# A nanobody against a DUF3024 protein

The starting design was a 126-residue nanobody (VHH) that had no well-defined position on its target, a DUF3024 domain-containing protein from Amycolatopsis.

Target sequence: MAIPELALRQIERWCAQRVPEHLRDRLRVECRVRDGVVTIVELRTDDDSEQGIAQLRFDEFGIWSMLRSDGRGGWLADPDAPVASTPPPLLSEI

Starting nanobody: QVQLVESGGGLVQAGGSLRLSCAVSGRTSSFKGVGWFRQAPGKEREFVATISWRDGDTLYADSVKGRFTISRDTAKNMVFLQMNSLKIEDTALYYCAVATRPFPLLLREPEGYDYWGQGTQVTVSS

Backbone model:
């Protein structure tokens, strides 16, 4: 499922704003897109270590949902996370 | 509102021990971690240790590894820092801080923490 361009830009902007400016040369938050899934990761750029944050998933009905990182490379459903037609309601709950 | 109150600071001779306490209040269900930072005069605030609120995993600065132990009691909303084998360079104002955001690589940085206490002074004498 193709992600709407506006939604992707909203997620990318959110990711770019997570790390204070003075730390951005050592830490980044990236979004990685594959099919209808956007994986948000935190990356330490000096040693390439990374930690999963969340996955935002866009389905065939145009609905976004979210999984959270389990801290071990896996993903868990969060029954309290919203579903929405756009990313911002989900991004605010990360 | 999240509030943090540190206690347990004081004067101690080098080689001695102190235990710091941090009483936390507010929406503890939103906590990702509680950490200790310290600031000596003329220096920047420095990471000491952090503990994950839910699962108890710990992270330490290299300068305190093996000497300091962080722990928490979620039933009492307390975090503790046991400081052993104290050195003169451990002299600082010690702050407790709460992280509510899910960015684990920021837990070593002051910017990873949303709420801060007033600090408790630790002075290590020769």
């Amino acid at each position: 499922m193709a992600i709407p361009e506006l939604a992707l830009r909203q997620i990318e902007r959110w990711c770019a704003q997570r790390v204070p400016e003075h730390l951005r040369d050592r830490l980044r938050v990236e979004c990685r897109v594959r099919d209808g899934v956007v994986t948000i990761v935190e990356l330490r750029t000096d040693d390439d270590s990374e930690q999963g944050i969340a996955q935002l998933r866009f389905d065939e009905f145009g609905i976004w949902s979210m999984l959270r990182s389990d801290g071990r490379g896996g993903w868990l459903a969060d029954p309290d996370a919203p579903v929405a037609s756009t990313p911002p309601p989900l991004l605010s709950e990360i | 509102q999240v509030q943090l109150v540190e206690s347990g600071g004081g004067l101690v001779q080098a080689g001695g021990s102190l235990r710091l306490s941090c009483a936390v209040s507010g929406r503890t269900s939103s906590f990702k971690g509680v950490g200790w930072f310290r600031q000596a005069p003329g220096k920047e605030r420095e990471f000491v240790a952090t503990i994950s609120w839910r699962d108890g995993d710990t992270l330490y600065a290299d300068s305190v590894k093996g000497r300091f132990t962080i722990s928490r009691d979620t039933a009492k909303n307390m975090v503790f820092l046991q400081m052993n084998s104290l050195k003169i360079e451990d002299t600082a104002l010690y702050y407790c801080a709460v992280a509510t955001r899910p960015f684990p690589l920021l837990l070593r940085e002051p910017e990873g923490y949303d709420y801060w206490g007033q600090g408790t002074q630790v002075t290590v004498s020769s």

All structures and effects described here were predicted by computation, and none was checked at the bench. Residues are numbered sequentially along each chain, without an antibody numbering scheme. Each variant was built on and compared with the reference, meaning the best design up to that point.

## The CDR3 loop

The first variant carried L105M in the binder's CDR3, where Leu105 had no assignable contacts. When L105M was modeled, the complex was essentially unaffected. Exchanging one hydrophobic side chain for another left the pose unresolved, and the starting design remained the reference.

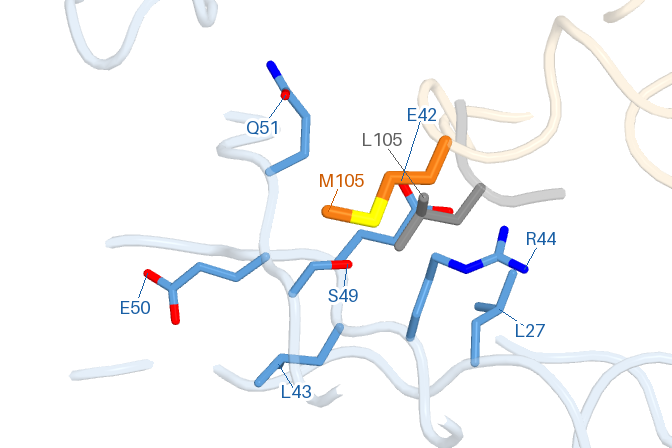
L105M near target Leu27, Glu42, Arg44 and Gln51, with the old side chain gray, the new one orange and target residues blue. Dashes in these pictures mark polar contacts in a single prediction; some don't hold up in repeat predictions, and the text doesn't count them.

Next came L105K and E111Q, both at CDR3 positions without known partners. Introduced into the binder, the pair gave a compromised predicted affinity. Both made the loop more positive, but with no reliable pose, neither could be singled out.

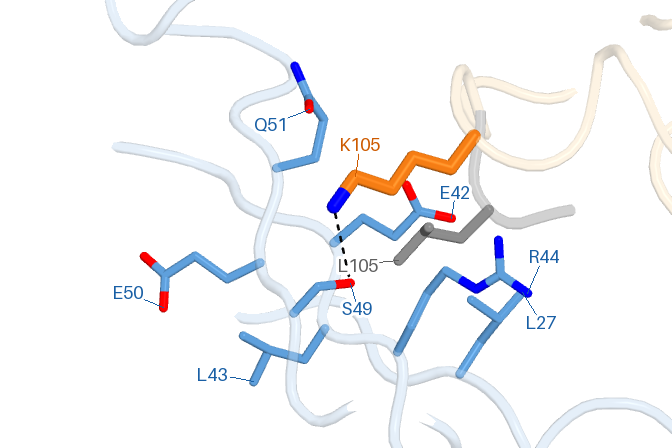
L105K near target Leu27, Glu42, Arg44 and Gln51.

F103S, P104R and L106M replaced three nonpolar CDR3 residues, whose contacts were likewise unknown. In silico, they lowered affinity for the target. The binder still had no settled position. Losing hydrophobic surface may have mattered, although no contacts were available to support this.

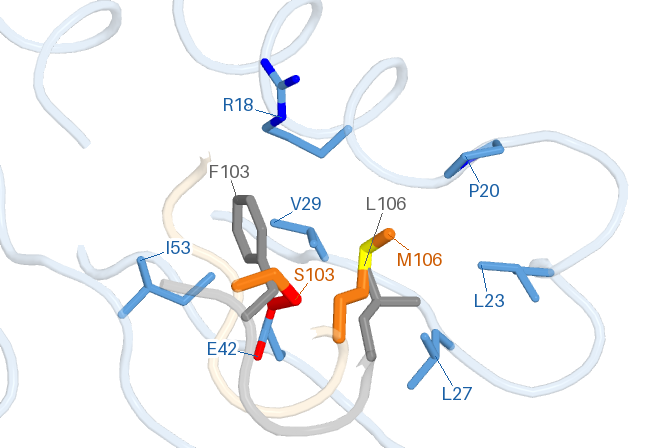
F103S and L106M near target Arg18, Pro20, Leu23 and Leu27.

E109D shortened an acidic CDR3 side chain, also without an established partner, by one methylene group. The substitution enhanced predicted affinity, and this variant became the reference. A defined pose emerged, with Asp109 forming a salt bridge to Arg26 in a target loop. The shorter, less flexible side chain perhaps held its charge in a better position.

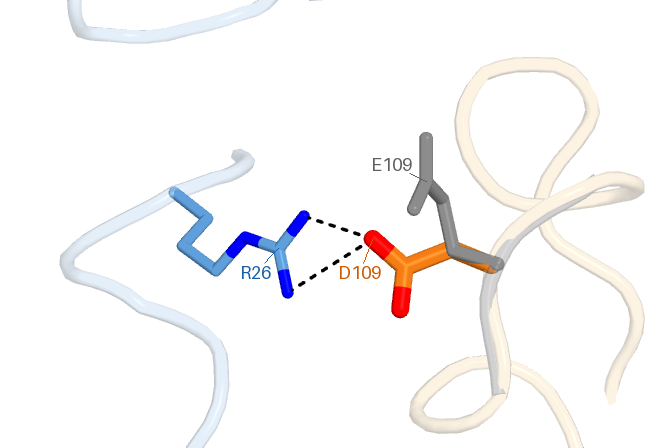
E109D beside target Arg26, with the two designs superimposed.

## CDR2 and the center of CDR3

R54Y, P102G and D109G were combined. In CDR2, Arg54 had formed a salt bridge with target Asp78 while lying near the like charge of target Arg68. In CDR3, Pro102 had grazed target Arg18, and Asp109 had paired with target Arg26. When this variant was modeled, the complex was strongly destabilized and the pose became uncertain. Removing both salt bridges and loosening the loop with glycines could all have contributed.

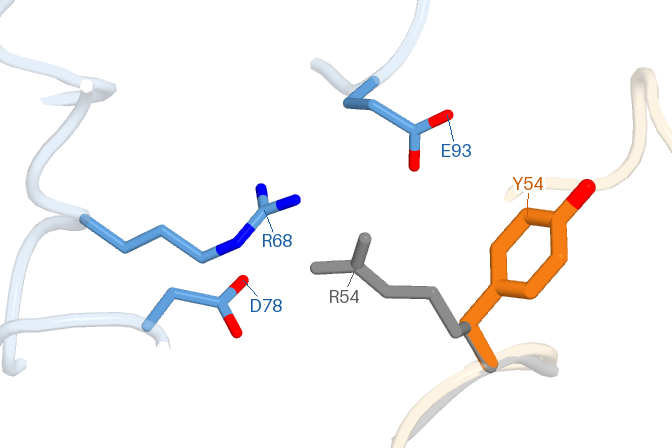
R54Y near target Arg68, Asp78 and Glu93, with the two designs superimposed.

L106Y replaced a CDR3 leucine that had rested against target Leu23 and Leu27. Introduced into the binder, it gave a severely compromised predicted affinity. No dependable pose remained. The target's leucines probably suited a compact aliphatic partner better than a large ring bearing a hydroxyl.

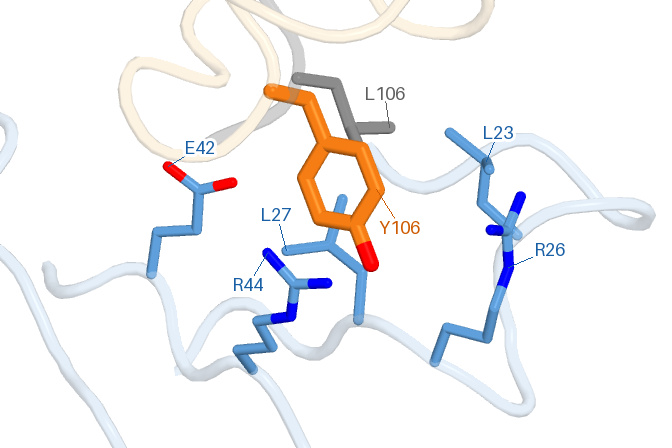
L106Y near target Leu23, Arg26 and Leu27.

R54Q removed the binder charge that had lain near both Asp78 and Arg68 of the target. In silico, it lowered affinity, and the binder's placement became unclear. Glutamine can form hydrogen bonds but no salt bridge, so the lost attraction apparently outweighed any relief from repulsion.

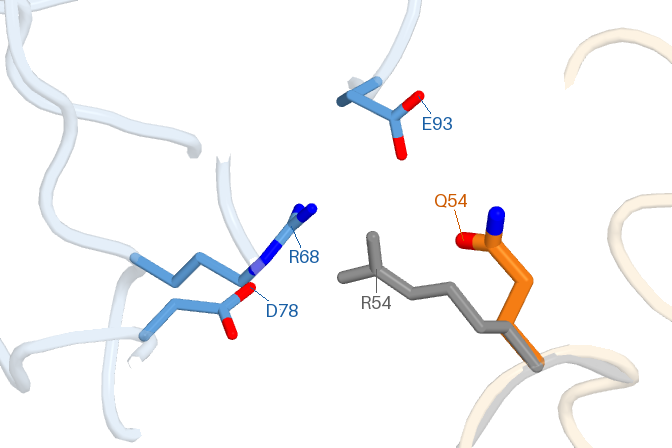
R54Q near target Arg68, Asp78 and Glu93, with the two designs superimposed.

R101K and L106H were tried together. In CDR3, Arg101 had packed against target Arg18 and hydrogen-bonded to its backbone despite their like charges, while Leu106 had contacted the target's leucine pair. The substitutions sharply reduced predicted affinity, leaving no reliable pose. A polar ring beside those leucines was a plausible cause, as with tyrosine, but this variant alone could not separate the two changes.

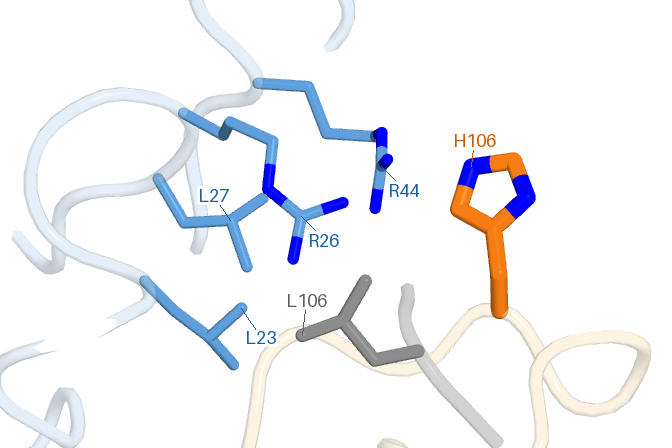
L106H near target Leu23, Arg26 and Leu27.

R54L put a hydrophobic side chain in place of the arginine that had paired with target Asp78. When it was modeled, the complex was greatly destabilized and lost its defined arrangement. Leucine offered neither charge nor side-chain hydrogen bonds to this charged patch, which may explain why it fared worse than glutamine.

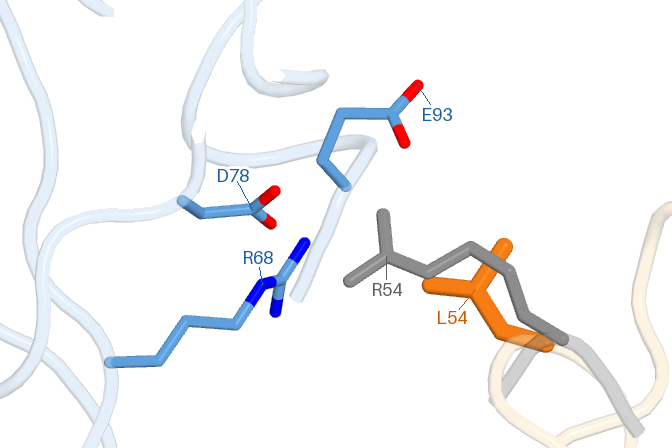
R54L near target Arg68, Asp78 and Glu93, with the two designs superimposed.

L105I altered a residue with extensive contacts in the reference. Leu105 had packed against target Leu27, Glu42, Leu43, Arg44 and Gln51, all in strands, and its backbone had hydrogen-bonded to Glu42. Introduced into the binder, isoleucine gave a drastically lower predicted affinity, with no settled pose. The two residues are isomers, so shape was the likely issue: isoleucine branches at the beta carbon, closer to the backbone.

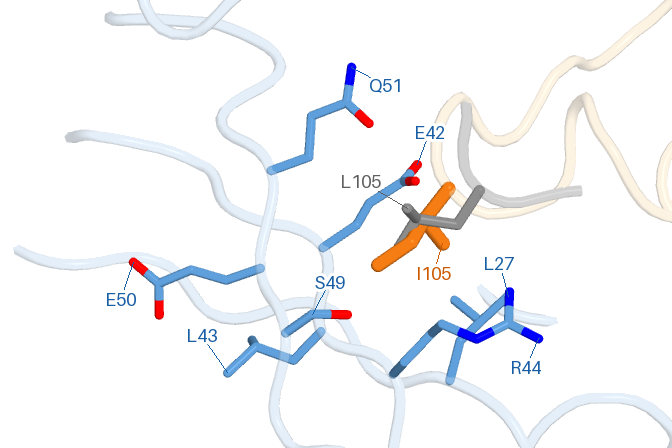
L105I near target Leu27, Glu42, Leu43, Arg44 and Gln51.

L105M was then revisited, now that Leu105 had a defined seat on the target's strands. In silico, it lowered affinity, though less than isoleucine had, and the pose again became uncertain. Flexible, unbranched methionine presumably filled the site less snugly. Its earlier neutrality may have reflected a starting design with no defined fit to lose.

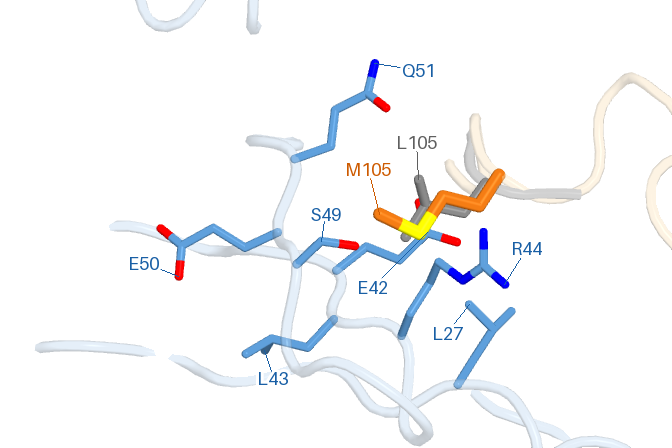
L105M near target Leu27, Glu42, Leu43, Arg44 and Gln51.

R101K was next made alone, replacing the arginine that had packed on target Arg18 and bonded to its backbone. The substitution was about neutral for predicted affinity and was not retained. Lys101 kept the packing without the hydrogen bond or the close approach of like charges, changes that may have canceled. This pointed to L106H as the main liability in the earlier pair.

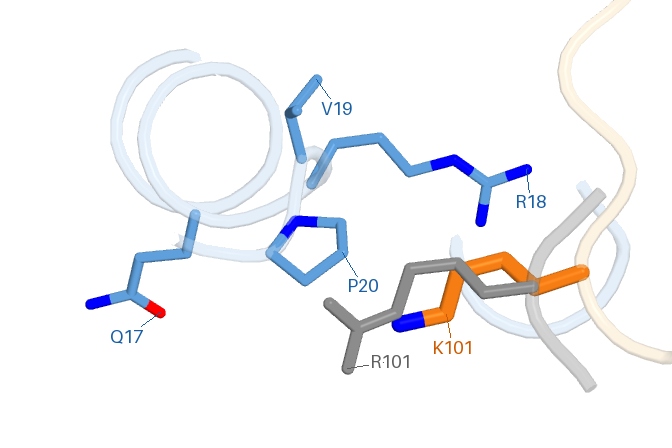
R101K near target Gln17, Arg18, Val19 and Pro20.

## CDR1 and contacts along CDR3

K32R in CDR1 was paired with P102I in CDR3. The old residues had made only glancing contacts, Lys32 with target Ser92 and Pro102 with target Arg18. When the pair was modeled, the complex was stabilized, and both substitutions entered the reference. Arg32 hydrogen-bonded to the backbone of Ser92, and the backbone of Ile102 bonded to Arg18. Arginine's longer reach and release from proline's ring constraint could each have helped.

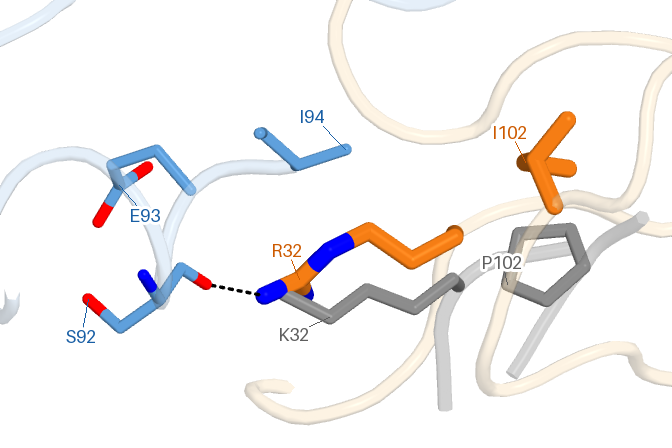
The K32R and P102I variant near target Ser92, Glu93 and Ile94.

D109N replaced the carboxylate that had paired with target Arg26 by an amide of similar size. Introduced into the binder, it gave a compromised predicted affinity. Asn109 only brushed Arg26. Together with the original glutamate, this suggested that the position needed both a negative charge and a short side chain.

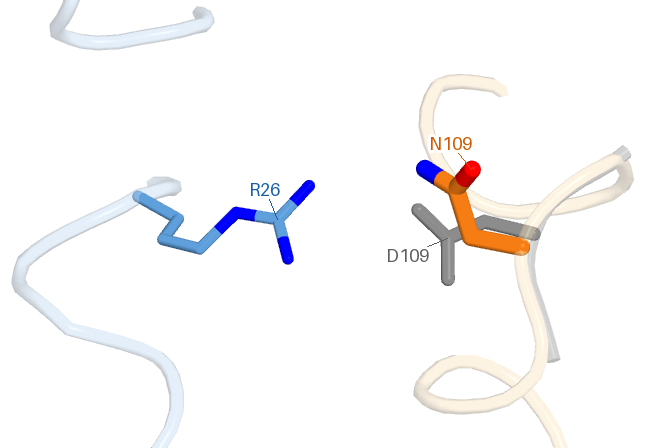
D109N beside target Arg26.

R32L, R101D and P104Y followed. Arg32 had bonded to the backbone of target Ser92, Arg101 had engaged target Arg18, and Pro104 in CDR3 had leaned on target Gln51. In silico, the combination left affinity about the same, so the reference stood.

Leu32 had no persistent target contact, whereas Asp101 packed on Arg18 and formed a salt bridge with it. Tyr104 lay against target Glu42, Gln51 and Ile53, with a backbone hydrogen bond to Glu42. Elsewhere, binder Arg54 traded a salt bridge with target Glu93 for a bond to its backbone, while binder Leu105 and Glu111 gained packing on target Glu50 and Arg26, respectively. Gains and losses may have balanced.

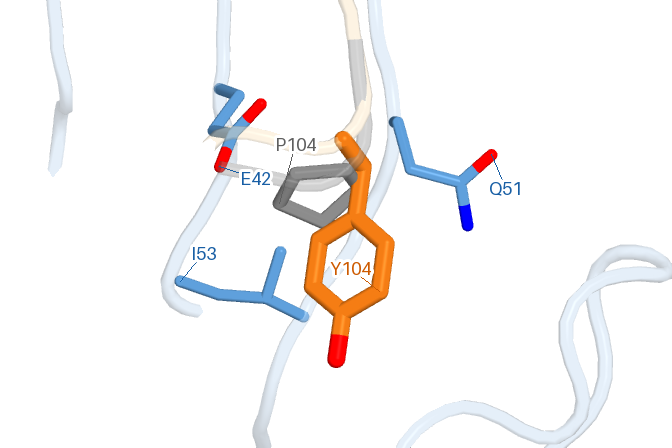
P104Y near target Glu42, Gln51 and Ile53.

G112A added a methyl group at a CDR3 position that had made no lasting contact with the target. The substitution enhanced predicted affinity and was carried forward. Ala112 lightly touched target Leu23, while binder Glu111 stopped packing on Leu23 and gained a backbone hydrogen bond to target His22. With so little new direct contact, alanine may have acted mainly by restricting the loop's flexibility.

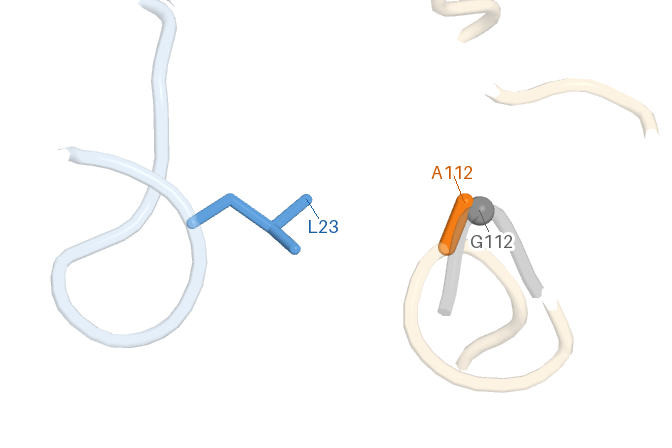
G112A beside target Leu23.

R101K was then combined with L105V. Arg101 had still engaged target Arg18, and Leu105 had held its site on the strands, now including target Glu50. When this pair was modeled, the complex was strongly destabilized. Lys101 preserved the packing and hydrogen bond to Arg18, but Val105 made only faint contact with target Leu27, Glu42 and Gln51 and lost the backbone bond. Since R101K had been neutral in an earlier reference, the short, beta-branched valine was the likelier cause.

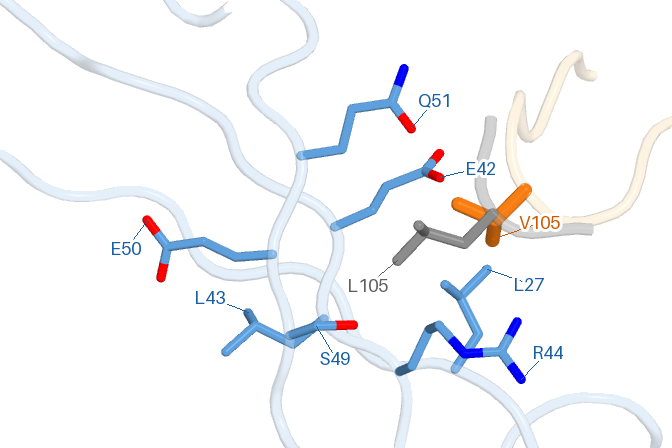
L105V near target Leu27, Glu42, Arg44, Glu50 and Gln51.

R101K was also tried with P104A and R108K. Arg101 had contacted target Arg18 and Pro104 target Gln51, while Arg108 in CDR3 had no regular partner. Introduced into the binder, the three gave an improved predicted affinity, and all were kept.

Lys101 retained the packing and hydrogen bond to Arg18 without the close like charge. Ala104 gained a backbone hydrogen bond to target Glu42, and Lys108 remained unengaged. Elsewhere, binder Arg32 lost its bond to target Ser92, Arg54 approached target Arg68, and Glu111 exchanged a salt bridge with target Arg26 for packing. Reduced repulsion and the new backbone bond may have helped, but no single substitution could be credited.

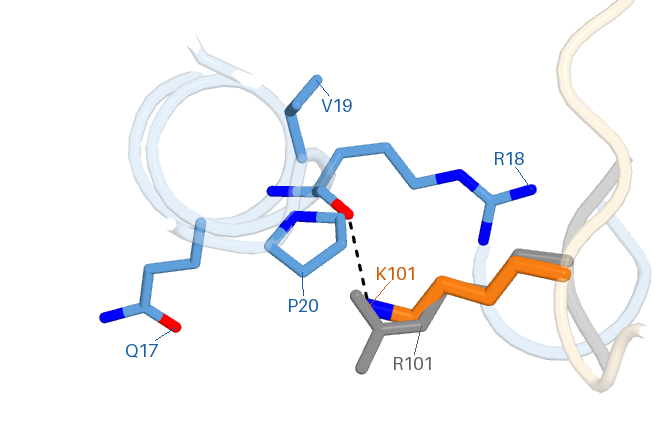
R101K near target Gln17, Arg18, Val19 and Pro20.

## The interface as a whole

This last variant was the best overall, carrying K32R, R101K, P102I, P104A, R108K, E109D and G112A. It was predicted to bind far better than the starting design, although its modeled interface was only moderately certain.

Final nanobody: QVQLVESGGGLVQAGGSLRLSCAVSGRTSSFRGVGWFRQAPGKEREFVATISWRDGDTLYADSVKGRFTISRDTAKNMVFLQMNSLKIEDTALYYCAVATKIFALLLKDPEAYDYWGQGTQVTVSS

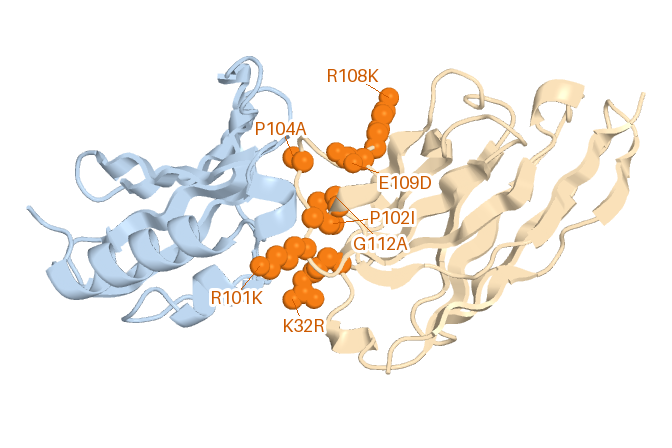
The final complex, with the target pale blue, the binder pale orange and side chains that differ from the start as orange spheres.

The predictions favored a hydrophobic center in the binder's CDR3. Phe103, never varied alone, lay against target Arg18, Val19, Pro20, Leu23, Leu27 and Glu42. Leu105 fitted the target's strands, with backbone hydrogen bonds to Glu42 and Arg44, and Leu106 covered target Leu23 and Leu27. Leucine was preferred at both positions.

Around this center, the models favored a short acid at binder position 109 for target Arg26, and arginine at 54 for an acidic partner, Glu93 in the final complex. Alanine was preferred to glycine at 112. Position 101, facing target Arg18, appeared more tolerant, and both tyrosine and alanine at 104 bonded through the backbone to target Glu42. The predictions argued against beta-branched or flexible replacements at 105, polar rings at 106, and loss of the charge at 54 or 109.